# Side-chain chemistry of a nanobody interface with archaeal SRP19

The site on the archaeal signal recognition particle 19 kDa protein (SRP19) mixes exposed backbone, hydrophobic side chains and long charged residues. A binder must cover the nonpolar patches without leaving buried polar groups unpaired. Every structure and binding outcome here comes from computation, and none is measured.

Target sequence: MGHGDDMVIWLANIDAARSRSEGRKLAKGVSLKGPQLKELSKAAHNIGLQSQRESEKKYPKDRANTDAPLDGRITVTKKYSKSKTLKLLADEVRRLRKEKSDQ

Starting nanobody sequence: EVQLVESGGGVVQPGGSLRLSCVASRIDYRLPLIAWYRQTPGNQRDWLATITSDDTTNYADSVKGRFTVSRDNAKNTVYLQMNSLRPEDTALYYCRDLLRNYWGQGTLVTVSS

Backbone model:
Amino acid sequence: MGHGDDMVIWLANIDAARSRSEGRKLAKGVSLKGPQLKELSKAAHNIGLQSQRESEKKYPKDRANTDAPLDGRITVTKKYSKSKTLKLLADEVRRLRKEKSDQ
Amino acid sequence: EVQLVESGGGVVQPGGSLRLSCVASRIDYRLPLIAWYRQTPGNQRDWLATITSDDTTNYADSVKGRFTVSRDNAKNTVYLQMNSLRPEDTALYYCRDLLRNYWGQGTLVTVSS
Repeated sequence: MGHGDDMVIWLANIDAARSRSEGRKLAKGVSLKGPQLKELSKAAHNIGLQSQRESEKKYPKDRANTDAPLDGRITVTKKYSKSKTLKLLADEVRRLRKEKSDQ
Repeated sequence: EVQLVESGGGVVQPGGSLRLSCVASRIDYRLPLIAWYRQTPGNQRDWLATITSDDTTNYADSVKGRFTVSRDNAKNTVYLQMNSLRPEDTALYYCRDLLRNYWGQGTLVTVSS
């Protein structure tokens, strides 16, 4: 059976610039332009999840493409479905981005 | 439509304490994922603390060690205990249901001598 109480969130999963075939798992309109691991990590903390960054991991569908960037992933505590977790993360990242831009 | 209601704000001297409460306007509404924010005039709401349905808590660095979020399921209430209050804690304090994106109207905390 499954081993993890954790869930893997790839940057590709929440990236508005990717198609679903390229790994996006959240609707484009609520996904993030240029998501970064640091902001996902902070968002995870703010919504009550524990997380760990793994910046050197390559999204599985990109592994044969030596020119694809190392986007990375976080692992987060599994408390909600993946789709709900992605939406909570995206919403909090947008709030954090607005906070930064309004300063 | 459900409205969250904060209470417990007031005027307190530096070093003092207050306990804020967050309840829903409907008695059958549960509070599984609640976060506290605060806002000063002209600024965005800053995140302070979150409590999940399994009572996991996380805090902003600015309040860690001074503020405690907790839940009383029998009363269907989430609390923010604020200790060692400072003048910079003066703000309008909000609770928010993160799953449903509902906000309260806020409760004012003023820390001054």

Numbering is sequential along each chain and follows no antibody scheme. At the start, the binder's CDR2 and framework Trp47 meet the target's His45–Gln50 segment, where a helix runs into a loop, and CDR2 also reaches target Lys79. Binder Leu33 in CDR1 and Leu99 in CDR3 lie against target Leu88. Each trial edits the template, meaning the best design so far, and is compared with it. Edited positions always belong to the binder.

## CDR2 and neighboring loop positions

Trial 1. Predicted affinity for the Leu33Ile + Thr50Arg + Tyr59Asp variant falls sharply, and no reliable binding geometry emerges. In the template, Leu33 touches target Tyr80 and Leu88, while Thr50 and Tyr59 hydrogen-bond to target Asn46 and His45. Arginine may be too long for the space at position 50, but the edits cannot be separated.

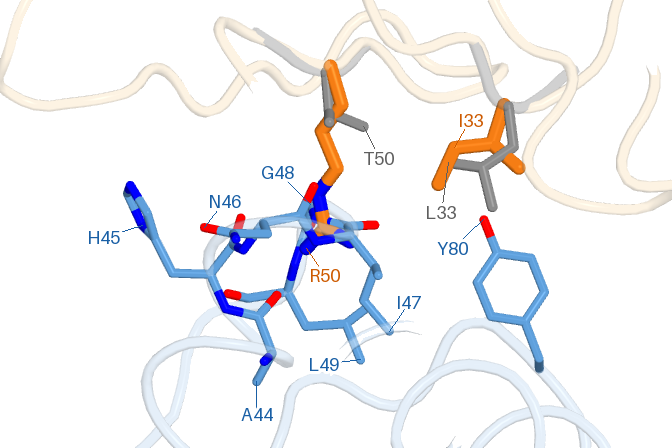
Thr50Arg and Leu33Ile laid onto the template's pose near target Asn46, Ile47 and Tyr80, with old side chains gray, new ones orange and target residues blue. Throughout, dashed lines are the polar contacts of just the one model drawn; the text counts only contacts that most of the models share.

Trial 2. When Thr50Val + Thr56Ala + Arg96Lys is introduced, the modelled complex is tighter, and this becomes the template. Val50 trades a hydrogen bond to the target's Asn46 backbone for packing against Asn46, and still touches Ile47. Ala56 gives up a bond to target Lys79, and binder Tyr59 loses its bond to target His45. In CDR3, Arg96 sat near the like-charged target Arg95, whereas Lys96 makes no lasting contact. Better packing or less repulsion could explain the gain.

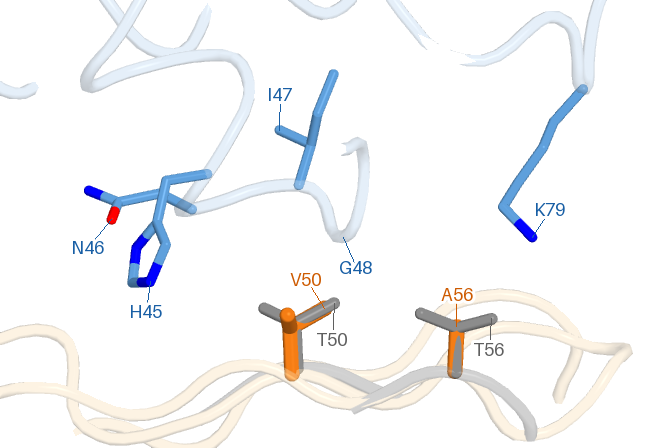
Thr50Val and Thr56Ala beside target Asn46, Ile47, Gly48 and Lys79.

Trial 3. The binder bearing Leu33Ile + Thr52Asn + Asp54Gly is predicted to bind far worse than the template, with no dependable placement. Glycine removes the salt bridge from Asp54 to target Lys79. The other edits reshape side chains that touch target Leu88, Gly48 and Lys79, so any of them may contribute.

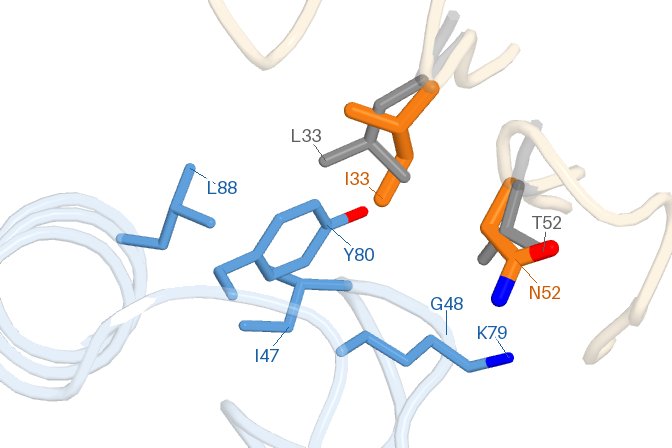
Thr52Asn and Leu33Ile laid onto the template's pose near target Gly48, Lys79 and Leu88.

Trial 4. Following Val50Thr, the binder is expected to hold the target less tightly. Threonine restores the hydrogen bond to the target's Asn46 backbone and keeps contact with Ile47. In this template, that bond apparently does not repay the cost of taking a hydroxyl out of water.

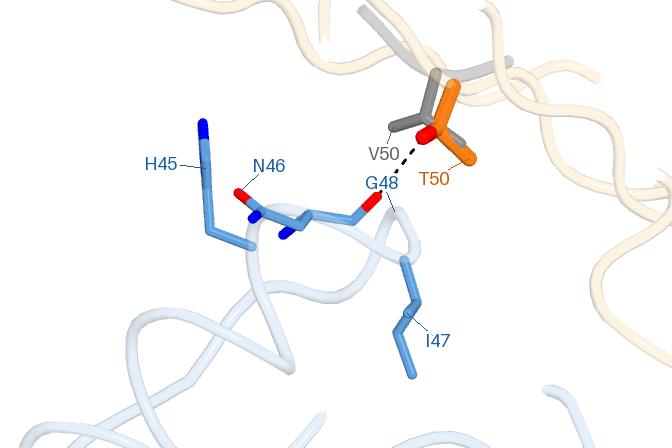
Val50Thr beside target Asn46 and Ile47.

Trial 5. Predicted affinity for the Leu33Phe variant drops steeply, leaving its position on the target uncertain. Leu33 rests against target Leu88. Phenylalanine is also hydrophobic, so the likely difficulty is fitting a larger, rigid ring there.

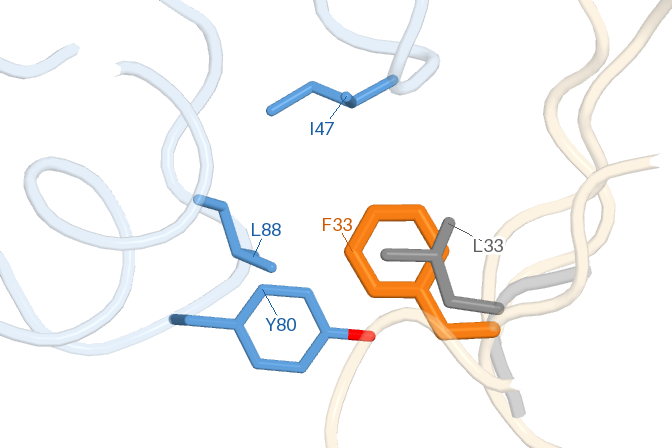
Leu33Phe near target Ile47, Tyr80 and Leu88.

Trial 6. With Val50Ser + Asn58Gln, the computed complex is much weaker and has no well-defined arrangement. Serine offers less nonpolar surface to target Asn46 and Ile47. Glutamine lengthens the side chain that bonds to the target's His45 backbone, perhaps carrying the amide out of position.

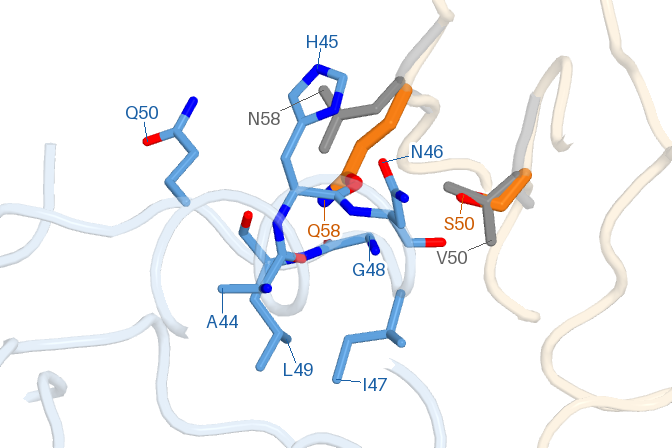
Asn58Gln and Val50Ser laid onto the template's pose along target His45, Asn46 and Ile47.

Trial 7. The binder bearing Leu33Phe + Asp54Pro + Tyr59Trp is predicted to bind far less well, and cannot be placed reliably. Leu33Phe alone already produces a loss of this kind. Little can therefore be learned about removing the salt bridge to target Lys79, or about enlarging Tyr59, which only grazes target His45.

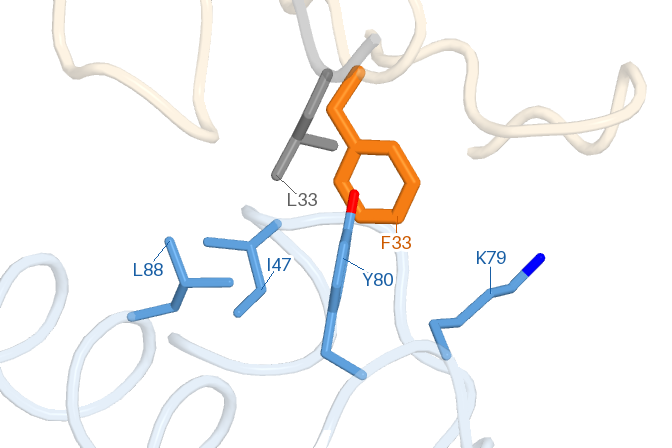
Leu33Phe near target Ile47, Lys79, Tyr80 and Leu88.

## CDR3 and the CDR2 strand

Trial 8. Following Ala56Thr + Leu99Trp, the binder is expected to hold the target more tightly, and both edits enter the template. Thr56 regains its hydrogen bond to target Lys79. Trp99 keeps leucine's contacts with target Lys84 and Leu88, extends to Tyr80, and adds a backbone hydrogen bond with Lys84. A broad ring plausibly suits this patch of aromatic and aliphatic carbon, although either edit could supply the gain.

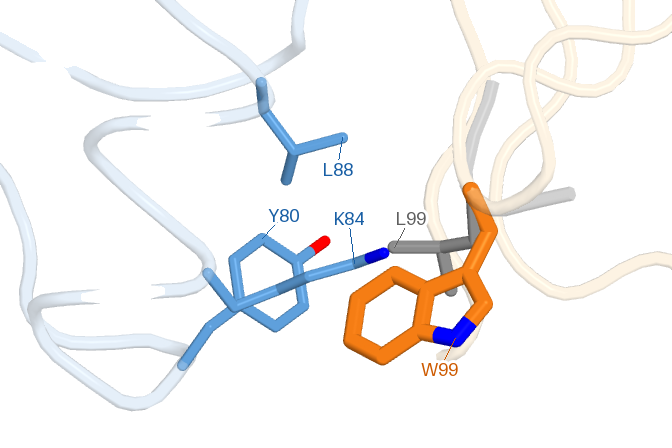
Leu99Trp against target Tyr80, Lys84 and Leu88.

Trial 9. Predicted affinity for Val50Thr on this template stays about the same, and valine is kept. Thr50 again bonds to the target's Asn46 backbone. This time binder Asn58 also gains contacts with target His45, Gly48 and Leu49, which may offset the penalty seen in trial 4.

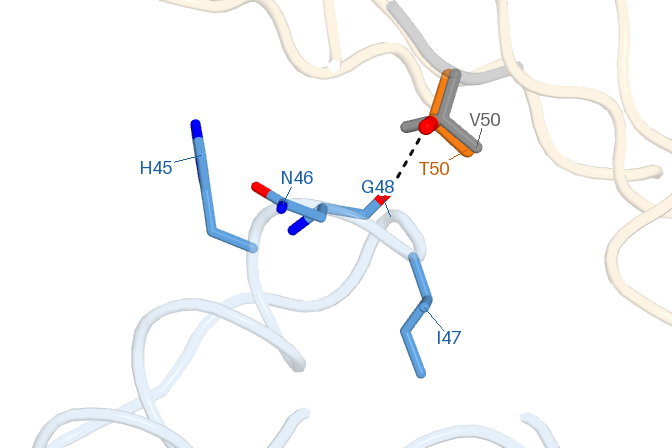
Val50Thr beside target His45, Asn46, Ile47 and Gly48.

Trial 10. When Val50Ile + Asn58Ile + Asn101His is introduced, the modelled complex is far weaker and its geometry unresolved. Isoleucine adds bulk at position 50 and, at 58, removes the amide that bonds to the target's His45 backbone. Asn101 in CDR3 has no stable target contact to lose, which makes the CDR2 edits the likelier cause.

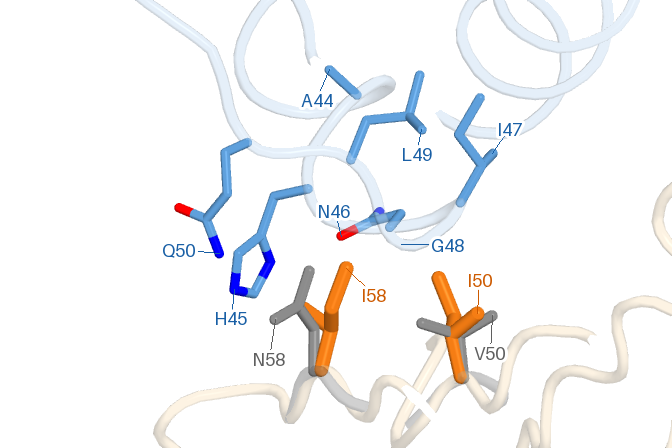
Asn58Ile and Val50Ile laid onto the template's pose along target His45, Asn46, Ile47 and Gly48.

Trial 11. The binder bearing Tyr59Thr + Leu98Asn is predicted to bind much worse, without a trustworthy orientation. Leu98 in CDR3 covers target Ile47, and a polar amide is probably a poor replacement against that hydrocarbon. Tyr59 makes little contact, but its share of the loss is unknown.

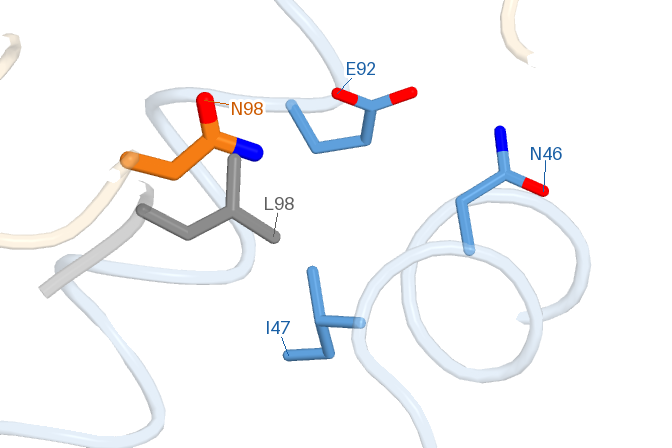
Leu98Asn laid onto the template's pose near target Asn46, Ile47 and Glu92.

## The CDR2 face from target His45 to Lys79

Trial 12. Following Val50Ile, the binder is expected to hold the target less tightly. Its contacts shift from target Asn46 and Ile47 to Ile47 and Gly48. Even one extra carbon seems to disturb the fit, suggesting that size matters here more than added hydrophobicity.

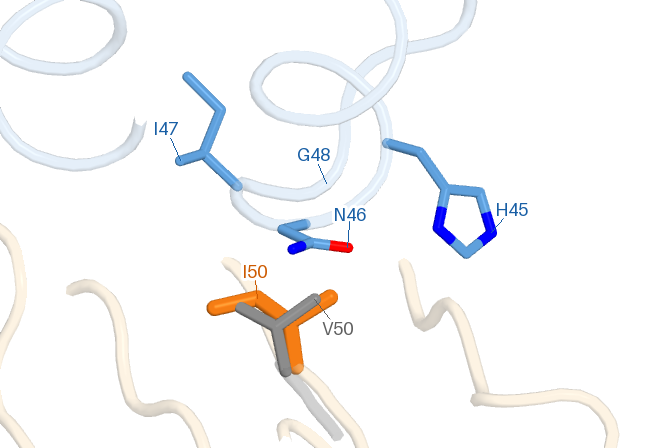
Val50Ile beside target Asn46, Ile47 and Gly48.

Trial 13. Predicted affinity for the Asn58Ser variant falls greatly, and no clear binding mode remains. Asn58 both lies against target His45 and bonds to its backbone. Serine is polar but probably too short to do the same. This single edit suggests that replacing Asn58 could also account for trials 6 and 10.

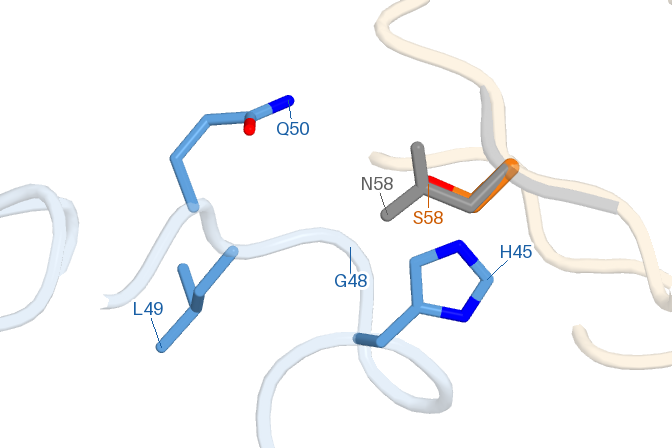
Asn58Ser laid onto the template's pose near target His45, Gly48, Leu49 and Gln50.

Trial 14. With Val50Ile + Thr56Ile + Asn58Pro, the computed complex is much weaker and cannot be positioned with confidence. The variant includes the unfavorable Ile50 and removes the groups that bond to target Lys79 and His45. Proline may also distort the strand.

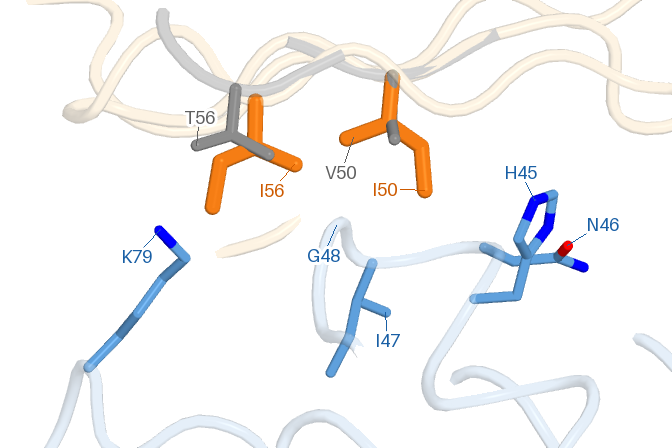
Val50Ile and Thr56Ile laid onto the template's pose near target Asn46, Ile47, Gly48 and Lys79.

Trial 15. The binder bearing Thr52Ser + Asp54Met + Thr56Ser is predicted to bind far worse, and its placement is unreliable. The serines keep their hydroxyls but lose methyl groups near target Gly48 and Lys79. Methionine cannot form the salt bridge to Lys79. That lost charge is a plausible cause, though no trial isolates it.

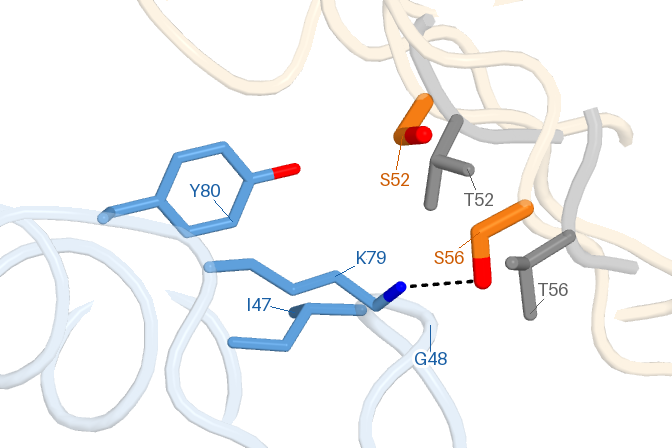
Thr56Ser and Thr52Ser near target Gly48, Lys79 and Tyr80.

## CDR3 and the flanks of CDR2

Trial 16. Following Trp99Phe, the binder is expected to hold the target about as tightly as the template, which keeps tryptophan. Phenylalanine covers the same target residues, Tyr80, Lys84 and Leu88, without the backbone bond to Lys84. Aromatic coverage thus appears to matter more than that bond.

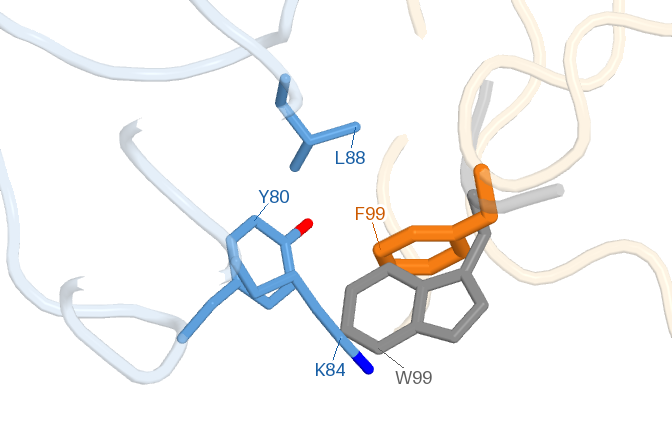
Trp99Phe against target Tyr80, Lys84 and Leu88.

Trial 17. Predicted affinity for the Tyr59Leu variant goes down. Both side chains make only marginal contact with target His45, so the contacts do not explain the loss. Tyrosine may support the binder's own structure around CDR2.

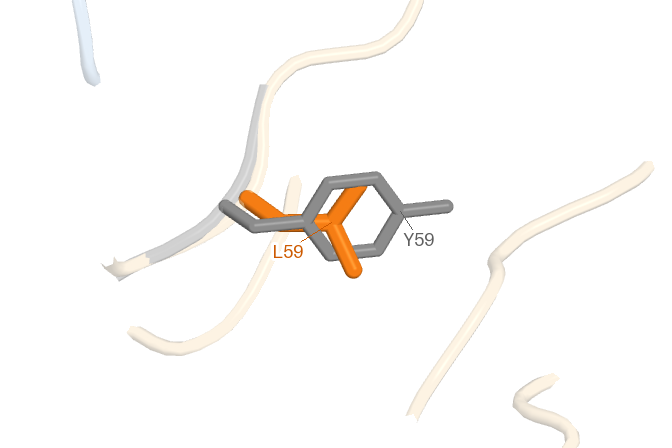
Tyr59Leu, with no target residue close enough to be drawn.

Trial 18. When Lys96Leu is introduced, the modelled complex is tighter, and this becomes the template. Lysine made no lasting contact, whereas leucine settles against target Arg95. Binder Asn101 gains a hydrogen bond to that arginine, while binder Tyr37 loses contact with it. Removing a positive charge and offering a nonpolar surface to the arginine probably both help.

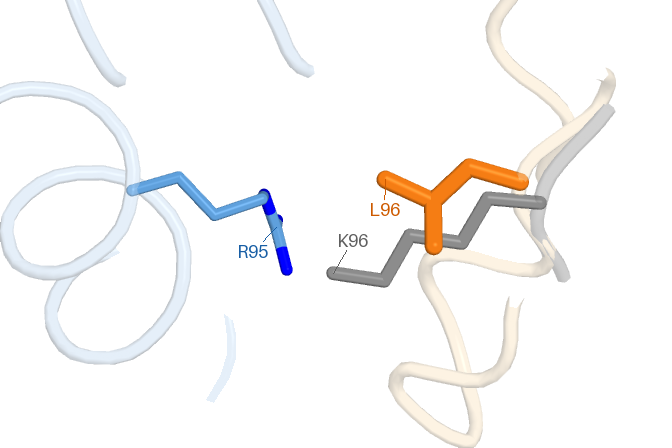
Lys96Leu beside target Arg95.

Trial 19. The binder bearing Thr52Gln is predicted to bind worse than the template. Thr52 touches only target Gly48. Glutamine also reaches target Lys79 and Tyr80, and hydrogen-bonds to Tyr80 and the Ile47 backbone. These added contacts do not explain the decline, although immobilizing and desolvating a long polar side chain may cost more than they return.

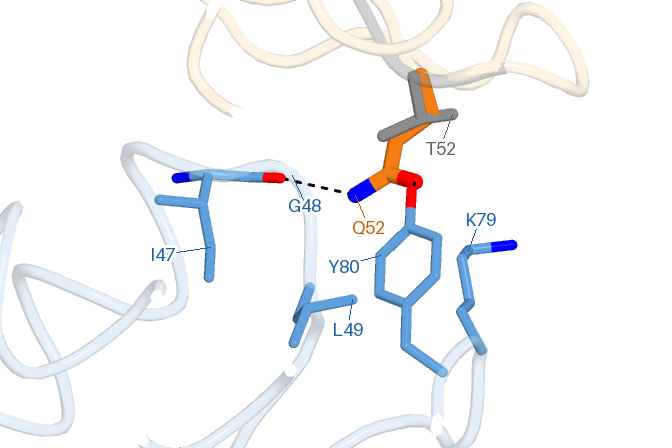
Thr52Gln among target Ile47, Gly48, Lys79 and Tyr80.

## The complete interface

The best design is the trial 18 variant, which has a confidently modelled interface and is predicted to bind far better than the start. Its net edits are Thr50Val + Arg96Leu + Leu99Trp.

Final nanobody sequence: EVQLVESGGGVVQPGGSLRLSCVASRIDYRLPLIAWYRQTPGNQRDWLAVITSDDTTNYADSVKGRFTVSRDNAKNTVYLQMNSLRPEDTALYYCLDLWRNYWGQGTLVTVSS

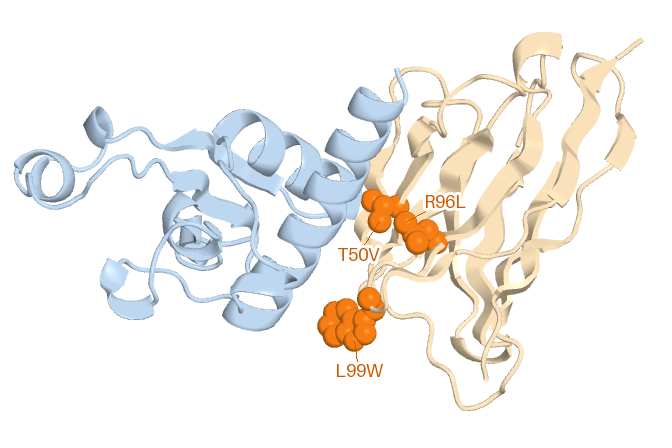
The whole final complex, with the target pale blue, the binder pale orange and side chains that differ from the start as orange spheres.

## What the target asks of a binder

Along target His45–Gly48, the predictions favor closely sized side chains. Binder Asn58 supplies an amide for the His45 backbone, and every variant replacing it fares much worse. Position 50 suits valine, with threonine comparable in one template and isoleucine less favorable. Thr52 is preferred to the longer glutamine. Binder Trp47, never edited, also lies against this segment.

On the nonpolar surfaces, the predictions favor leucine at binder position 33, tryptophan or phenylalanine at 99 over target Tyr80, Lys84 and Leu88, and leucine at 96 beside target Arg95. The best design also keeps Leu98 on target Ile47, and Asp54 and Thr56 as partners for target Lys79, although none of these is tested alone.

The predictions disfavor a positive charge at binder position 96, phenylalanine at 33, extra bulk at 50 and leucine in place of Tyr59. They also give no reason to assume that an added hydrogen bond improves binding.